Editing a nanobody against a Streptomyces barstar domain protein

The starting design is a 117-residue nanobody with no settled way of sitting on its target, a barstar (barnase inhibitor) domain-containing protein from Streptomyces. Nothing here is assayed: every structure and every effect on binding is a model's prediction.

Target, possibly one domain of the protein: MLSLCSRHHEPVGIDVELHSARPARNWRKSRATLLQSSYGHGDALADAIGSLQLLGVPGRLTAVDLYGDALMNEQVAAVALGEIPALRQRCTDDRQLAALDDLARLLEQCASTPGSYLWFQGD

Starting binder: QLQLVESGGGLVQAGGSLRLSCTASGSAYFMGWFRQGPGKEREFVASISVSVGFKYYVDSVKGRFTISRDNAKNTLYLQMNSLKSEDTAVYYCAALEYPPSKAVIHWGKGTRVTVSS

Structure prediction before any mutation:
């Protein structure tokens, strides 16, 4: 008997990867463009972003689909980087701050690397 | 569609306490309380993430209000202590539905809190 739905009301973690070009849809092939990553922050990044989403704050980071995949090019990454200080001010938990510091590092790298993408993977 | 039902509002004297409840019909990953006072825009009061339980407050209520959640009952609470006349408002429960596919905030109908001096 196969479960038709592995999707449920469980919390969603967000992983972030910096790629030298648009990543391939096939995961194994996408490893060829991977430059850097931010893994292991669990729900902390999603929670930090959610706190601004509930407030209705417009922005590139608040437009991230926490459930699905999202790609961000270097121009959008530059705008999103400017949003980090406000988001950081709302967070006092060390796990959230560590997640935001990793994200900021990747946003800076993406913004300074023509043709690069950040890939947000929230499933 | 996610439904939110608030309760617990009422009339209370300044310095008093009140506890608001909000029961959700489905899954949310973030929930919170907003309020709208007479002649004012709706403002954020407090929120909590469902999974980890991170709590956020507007400065004017820090130390007086406590947000909490009973995951088993799918119920959000706001304990309001040391109430002031400026806390008089309609209080709305709000939620980001899980899983989020569009940043659409679901709202309750609100519960009225009146703080008399």
């Amino acid at each position: 008997m196969l479960s038709l739905c592995s999707r449920h009301h469980e919390p969603v973690g967000i992983d972030v990867e910096l790629h030298s070009a648009r990543p391939a849809r096939n995961w194994r092939k996408s490893r060829a463009t991977l430059l850097q990553s931010s893994y292991g922050h669990g729900d902390a990044l999603a929670d930090a972003i959610g706190s601004l989403q509930l407030l209705g704050v417009p922005g590139r980071l608040t437009a991230v689909d926490l459930y699905g995949d999202a790609l961000m090019n270097e121009q959008v990454a530059a705008v999103a980087l400017g949003e980090i200080p406000a988001l950081r001010q709302r967070c006092t938990d060390d796990r959230q701050l560590a997640a935001l510091d990793d994200l900021a590092r990747l946003l800076e790298q993406c913004a300074s690397t023509p043709g690069s993408y950040l890939w947000f993977q929230g499933d | 569609q996610l439904q939110l039902v608030e309760s617990g509002g009422g009339l209370v004297q300044a310095g008093g306490s009140l506890r608001l409840s909000c029961t959700a019909s489905g899954s949310a990953y973030f929930m919170g309380w907003f309020r709208q006072g007479p002649g004012k825009e709706r403002e954020f009061v407090a929120s909590i993430s469902v999974s980890v339980g991170f709590k956020y407050y507007v400065d004017s209520v820090k130390g007086r209000f406590t947000i909490s959640r009973d995951n088993a009952k799918n119920t959000l609470y706001l304990q309001m202590n040391s109430l002031k006349s400026e806390d008089t408002a309609v209080y709305y429960c709000a939620a980001l539905e899980y899983p989020p596919s569009k940043a659409v905030i679901h709202w309750g109908k609100g519960t009225r809190v009146t703080v008399s001096s």

Residues are numbered sequentially along each chain, without an antibody numbering scheme. Each mutant is made from and compared with the template, the best design so far.

After Y29N, does the binder bind the target more or less avidly?

Prediction: Less avidly, it seems. A small amide replaces an aromatic ring in the binder's first variable loop, but neither version docks reliably, so contacts cannot explain the drop.

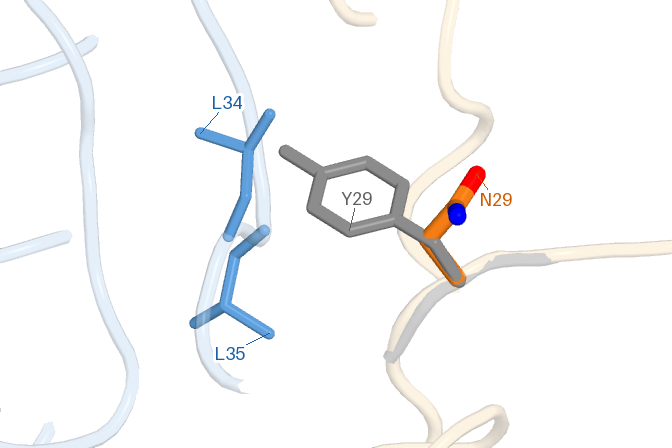
Y29N near target L34 and L35, with the old binder laid onto the new pose, the old side chain gray, the new one orange and target residues blue. Dashes in these pictures mark polar contacts in a single prediction; the text follows the consensus of the predictions, so the two can differ.

Do G32A, Y56F and Y98E together reduce how well the binder holds on?

Prediction: Yes, the hold is reduced. The edits add a methyl group, remove a hydroxyl and trade a ring for an acid. Placement remains uncertain, and no single edit can be blamed.

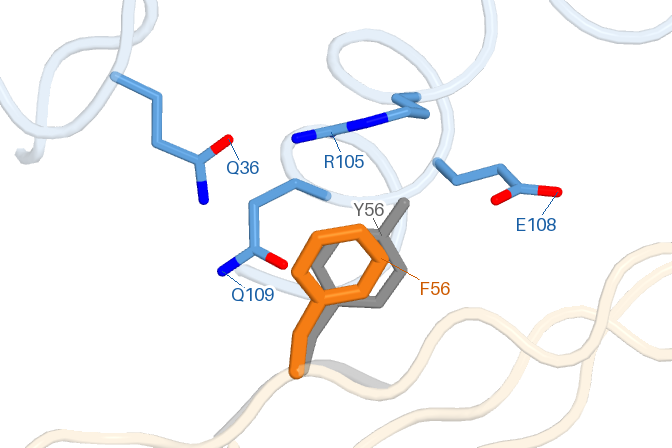
Y56F near target Q36, R105 and E108, with the old binder laid onto the new pose.

Should I prioritize Y29H, S49H and F54H when choosing which binders to make?

Prediction: No, deprioritize this mutant; binding falls. With these histidines in and around its first two variable loops, the binder still has no dependable interface to interpret.

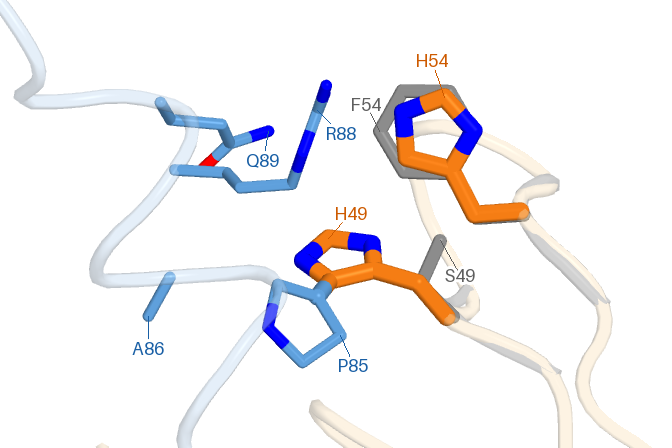
F54H and S49H near target P85, R88 and Q89, with the old binder laid onto the new pose.

How would you describe the impact of F54S on binding?

Prediction: Positive, most likely. The binder now settles into place, with its second-loop S54 grazing target D47, T92 and Q96. A small polar side chain may suit these polar neighbours better than a ring. F54S joins the template.

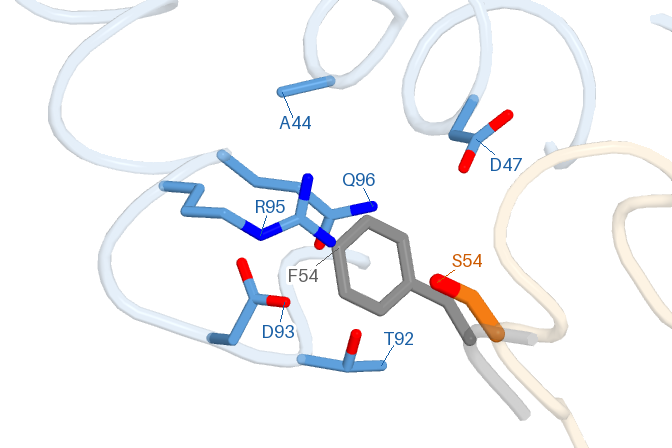
F54S beside target D47, T92 and Q96.

After S47T, V52I and P100L, is binding more or less avid?

Prediction: Far less avid, it seems. In the template, binder S47 brushes target L54 and R90, binder V52 rests on target D43 and D47, and binder P100 meets target L66 and Y67. The mutant loses its defined placement, perhaps through added bulk, though the edits cannot be separated.

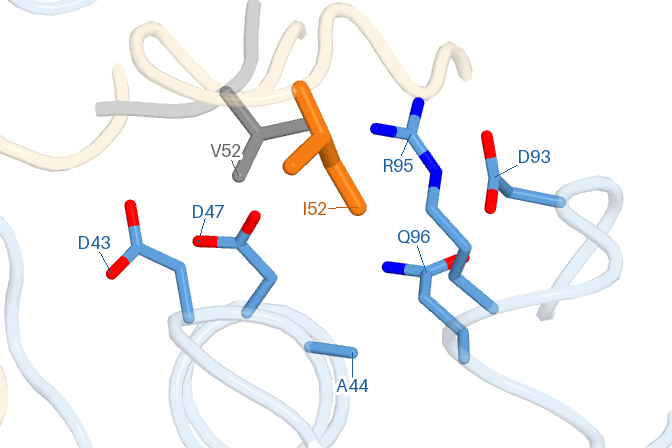
V52I beside target D43, A44 and D47.

Does combining S47Y, Y56D and S101N loosen the hold?

Prediction: Yes, the hold is reduced. Binder Y56 ordinarily lies against target S51, R90 and T92 and hydrogen-bonds to Q96, while the two edited serines make only glancing contact. Docking becomes uncertain; losing that ring is one possible cause.

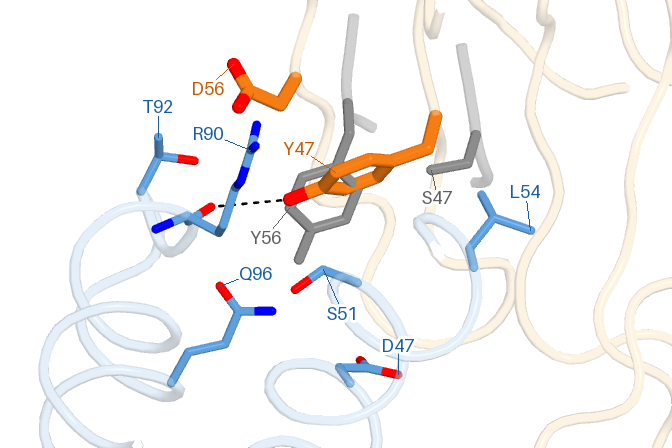
Y56D and S47Y among target S51, L54, R90 and Q96.

Should I prioritize a mutant carrying S27G, S47V and Y56P?

Prediction: No; binding falls sharply. Binder S27 has no regular partner and S47 contributes little contact, whereas proline removes the Y56 ring and constrains the backbone. Any of these edits could help explain why the mutant no longer docks reliably.

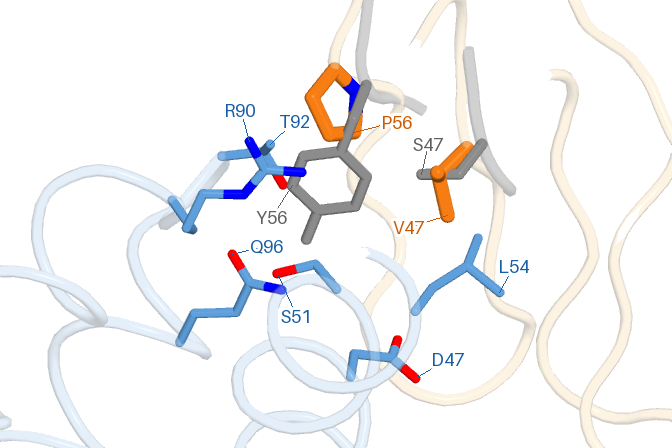
Y56P and S47V near target S51, L54 and R90, with the mutant laid onto the template's pose.

What is the impact of S51R on binding?

Prediction: Negligible, most likely. The binder's serine touches target P11; arginine instead forms salt bridges with target D43 and D123 and leans on Y67. Binder Y98, P99 and P100 lose contacts with target L66 and Y67, which may cancel the gain. The template stays.

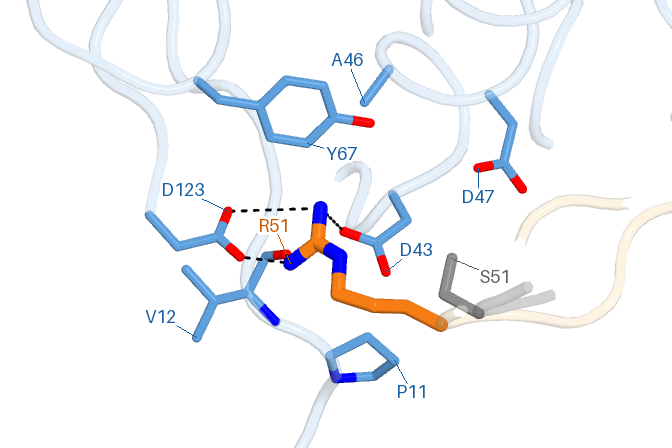
S51R among target P11, D43, Y67 and D123.

After S49G, S51R and A103S, does the binder bind more or less avidly?

Prediction: Far more avidly, it seems. Binder R51 pairs with target D43 and touches V12, while binder S103 only skims the target. Glycine gives up binder S49's hydrogen bond to target D47, but the backbone at binder G53 and S54 now bonds to that acid. Removing a side chain may let the loop close around it, though no edit earns sole credit. All three join the template.

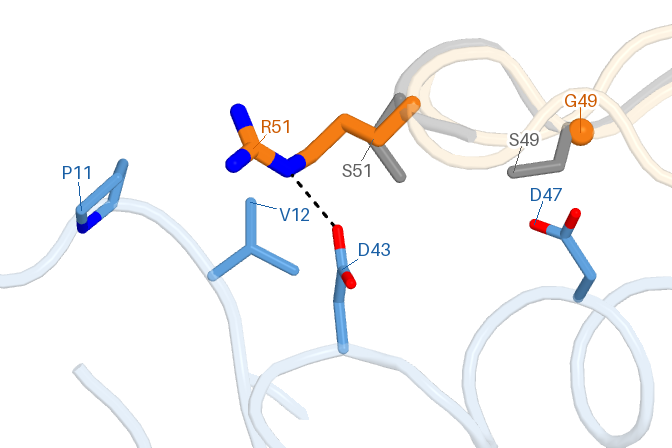
S51R and S49G beside target V12, D43 and D47.

Does F30N reduce how well the binder holds on?

Prediction: No, the hold becomes firmer. Phenylalanine lies across target helix residues D47, G50, S51 and L54. Asparagine still touches target G50 and hydrogen-bonds to the D47 backbone, while the backbone of binder V50 gains a bond to D47. A compact polar group seems to fit this helix better. F30N is carried forward.

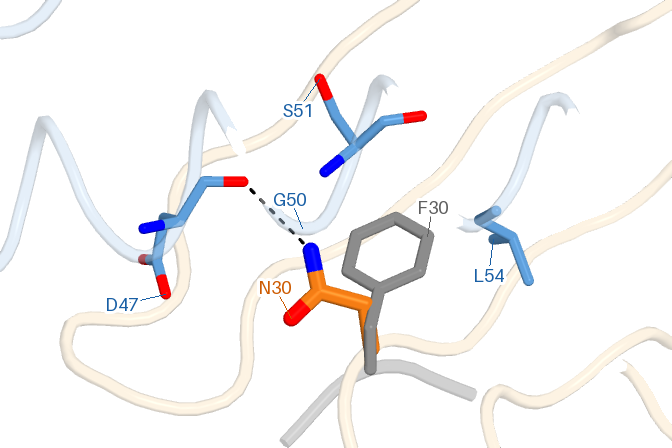
F30N against target D47, G50, S51 and L54.

Should I put N30D high on my list to make?

Prediction: No; binding falls steeply, and the binder's placement becomes uncertain. Aspartate matches asparagine in size but cannot donate a hydrogen bond to the target backbone, and target D47 probably repels its charge.

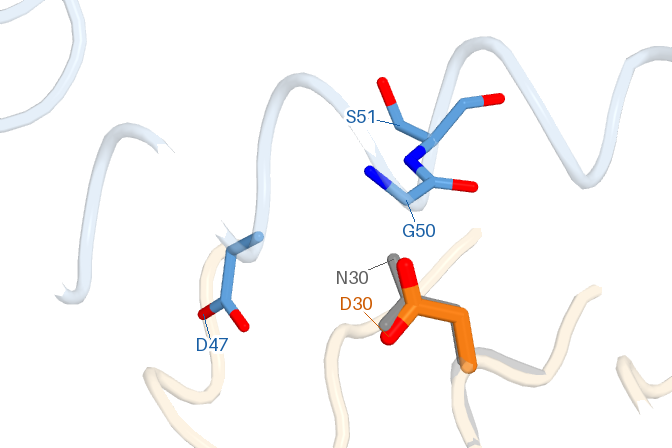
N30D near target D47, G50 and S51, with the mutant laid onto the template's pose.

How would you describe the impact of G49K?

Prediction: Strongly negative, most likely. Binder G49 just reaches target D47, and with lysine there is no clear docked arrangement. Although the charges are complementary, there is probably no room for a long side chain.

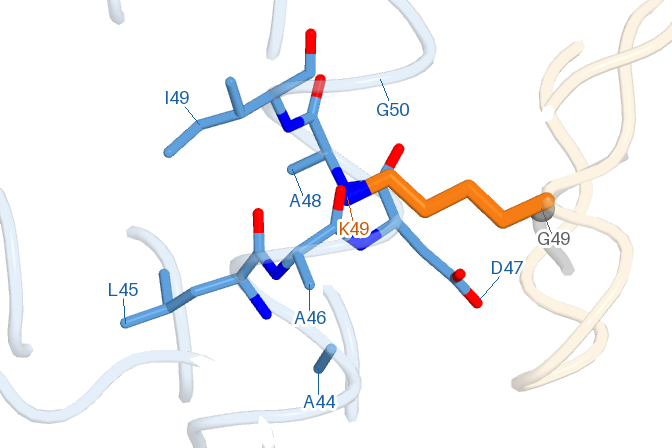
G49K near target A46, D47 and A48, with the mutant laid onto the template's pose.

After S47L, is the target bound more or less avidly?

Prediction: Far less avidly, it seems. The binder's serine grazes target S51 and L54; leucine presses against both and L55. Meanwhile binder Y56 loses contacts with target D47 and A48, suggesting that extra bulk displaces more valuable interactions.

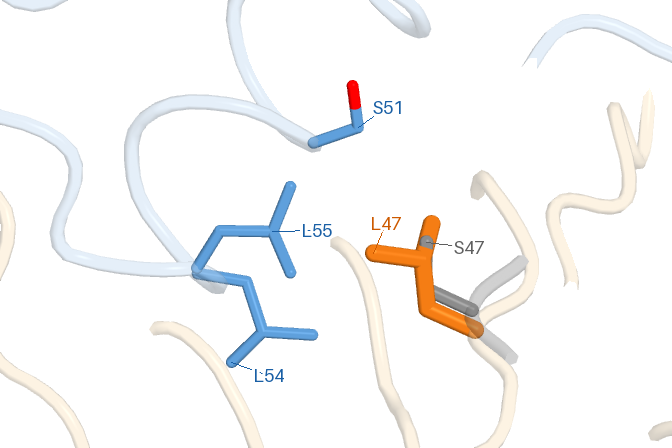
S47L against target S51, L54 and L55.

Does Y56F alone weaken the hold?

Prediction: Yes, the hold is reduced. The ring keeps its place among target D47, A48, S51, L87, R90 and C91, but without the hydroxyl it cannot hydrogen-bond to the A48 backbone. That bond probably helps anchor it.

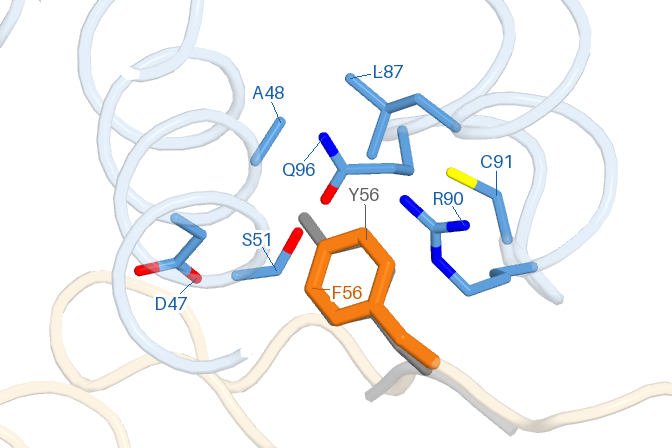
Y56F among target A48, S51, L87 and R90.

Should I prioritize Y56V?

Prediction: No; binding falls a long way. Of tyrosine's partners, valine reaches only target R90, and neighbouring binder Y57 loses its backbone bond to that residue. A short hydrophobic group apparently cannot fill the ring's space.

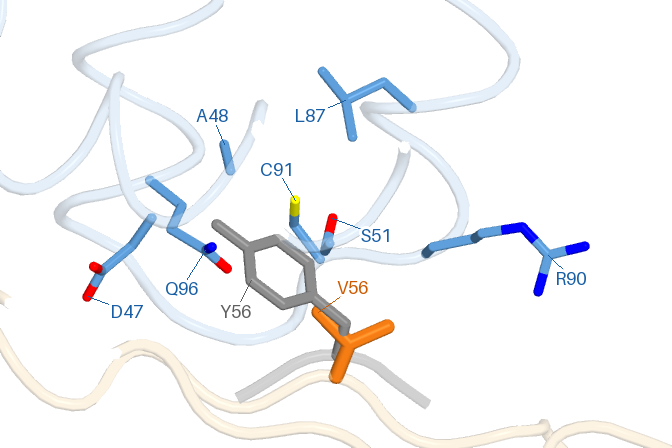
Y56V among target A48, L87 and R90.

What impact does G53K have on binding?

Prediction: Strongly negative, most likely. Its backbone bond to target D47 survives, but binder R51, K55 and K62 lose contacts with target D47, Q96 and C91, respectively. Glycine may allow a loop shape that lysine strains.

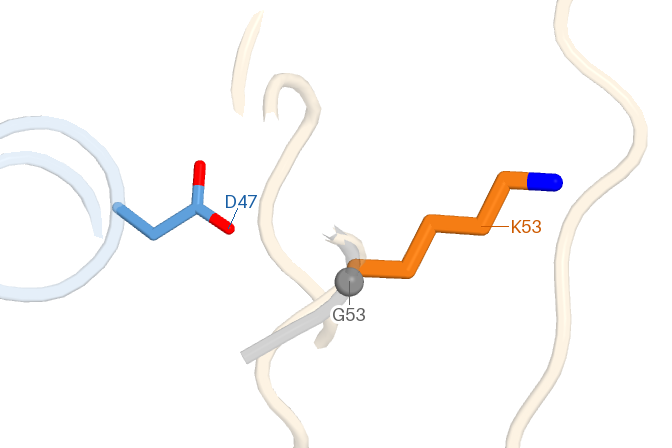
G53K beside target D47.

After V52K, does the binder bind more or less avidly?

Prediction: Much less avidly, it seems. Both residues rest on target D43 and bond through their backbone to D47, and binder Y98 and P99 even gain contact with target Y67. The contacts do not explain this loss.

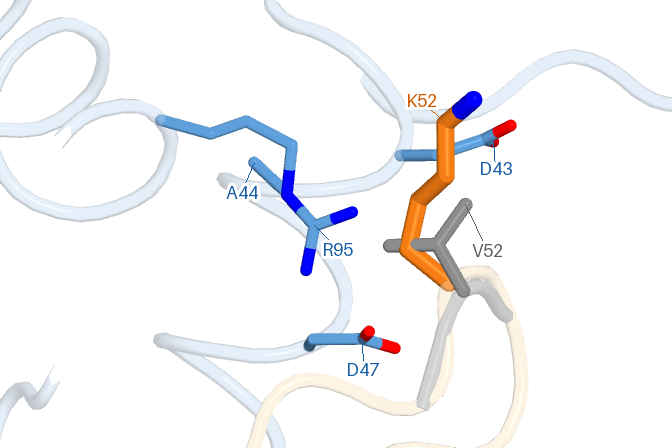
V52K near target D43, D47 and R95.

Does Y56T reduce the binder's hold?

Prediction: Yes, greatly. Threonine touches target R90 and hydrogen-bonds to its backbone, but gives up tyrosine's other partners. As with valine, the missing ring is the likely cause.

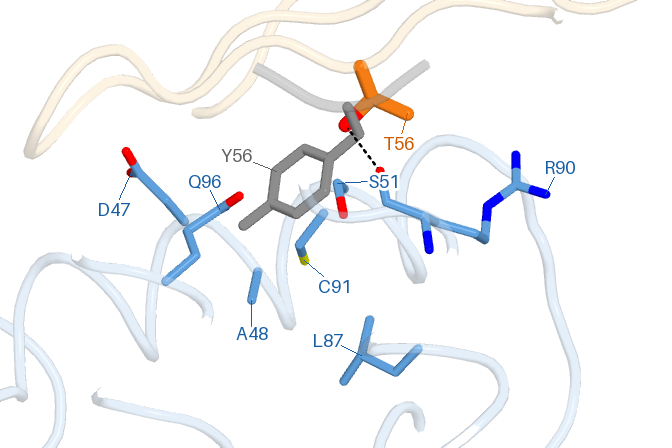
Y56T among target A48, S51 and R90.

Should I give N30R priority?

Prediction: No; binding falls. Arginine replaces asparagine's bond to the target D47 backbone with a salt bridge to D47 and a hydrogen bond to target S51. However, the binder shifts: its Y29 leaves target L66 and Y67, and its V50 loses the bond to D47. Accommodating the long side chain seems to cost more than it gains.

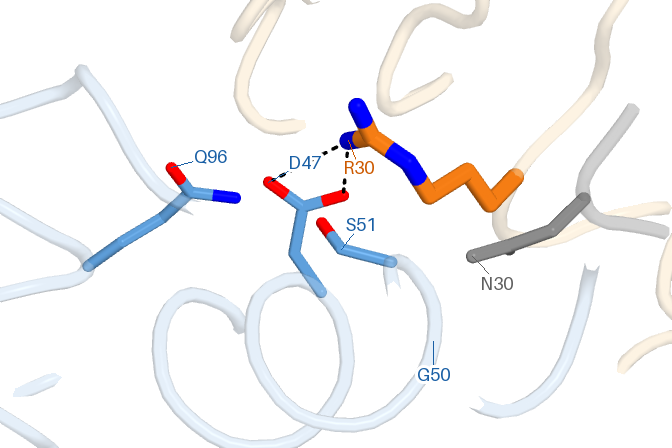
N30R beside target D47, G50 and S51.

The best design overall carries F30N, S49G, S51R, F54S and A103S. It has a confidently modelled interface and is predicted to bind far better than the start.

Final binder: QLQLVESGGGLVQAGGSLRLSCTASGSAYNMGWFRQGPGKEREFVASIGVRVGSKYYVDSVKGRFTISRDNAKNTLYLQMNSLKSEDTAVYYCAALEYPPSKSVIHWGKGTRVTVSS

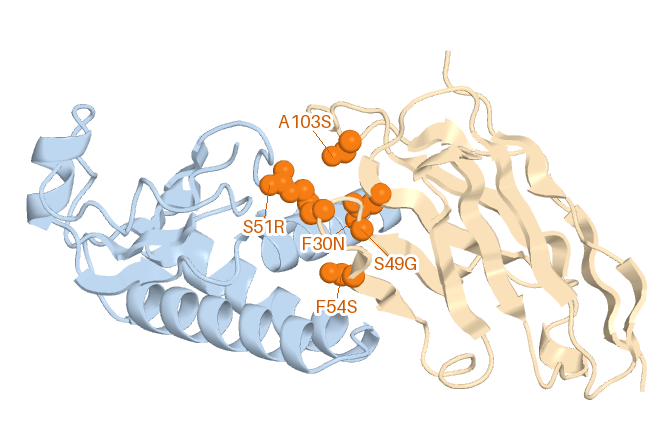
The whole final complex, target pale blue and binder pale orange, with side chains that differ from the start as orange spheres.

The predictions favor a binder that wraps target D47 in backbone hydrogen bonds from binder positions 50 to 54. That region does best with glycine at 49 and 53, valine at 52 and a small polar serine at 54. Binder R51 pairs with target D43 and D123, though it brings no predicted gain alone.

On either side, the predictions favor a compact, neutral hydrogen-bond donor at binder position 30 and tyrosine at 56, with both ring and hydroxyl. Further out, binder Y29, Y98 and P100 meet target Y67, and binder F34, F44, L96 and I105 cover the hydrophobic patch at target L54 and L55. In the binder, they argue against bulk at 47, lysine at 49, 52 or 53, either charge at 30, and small side chains at 56. A nearby target acid is not reason enough to add a positive charge.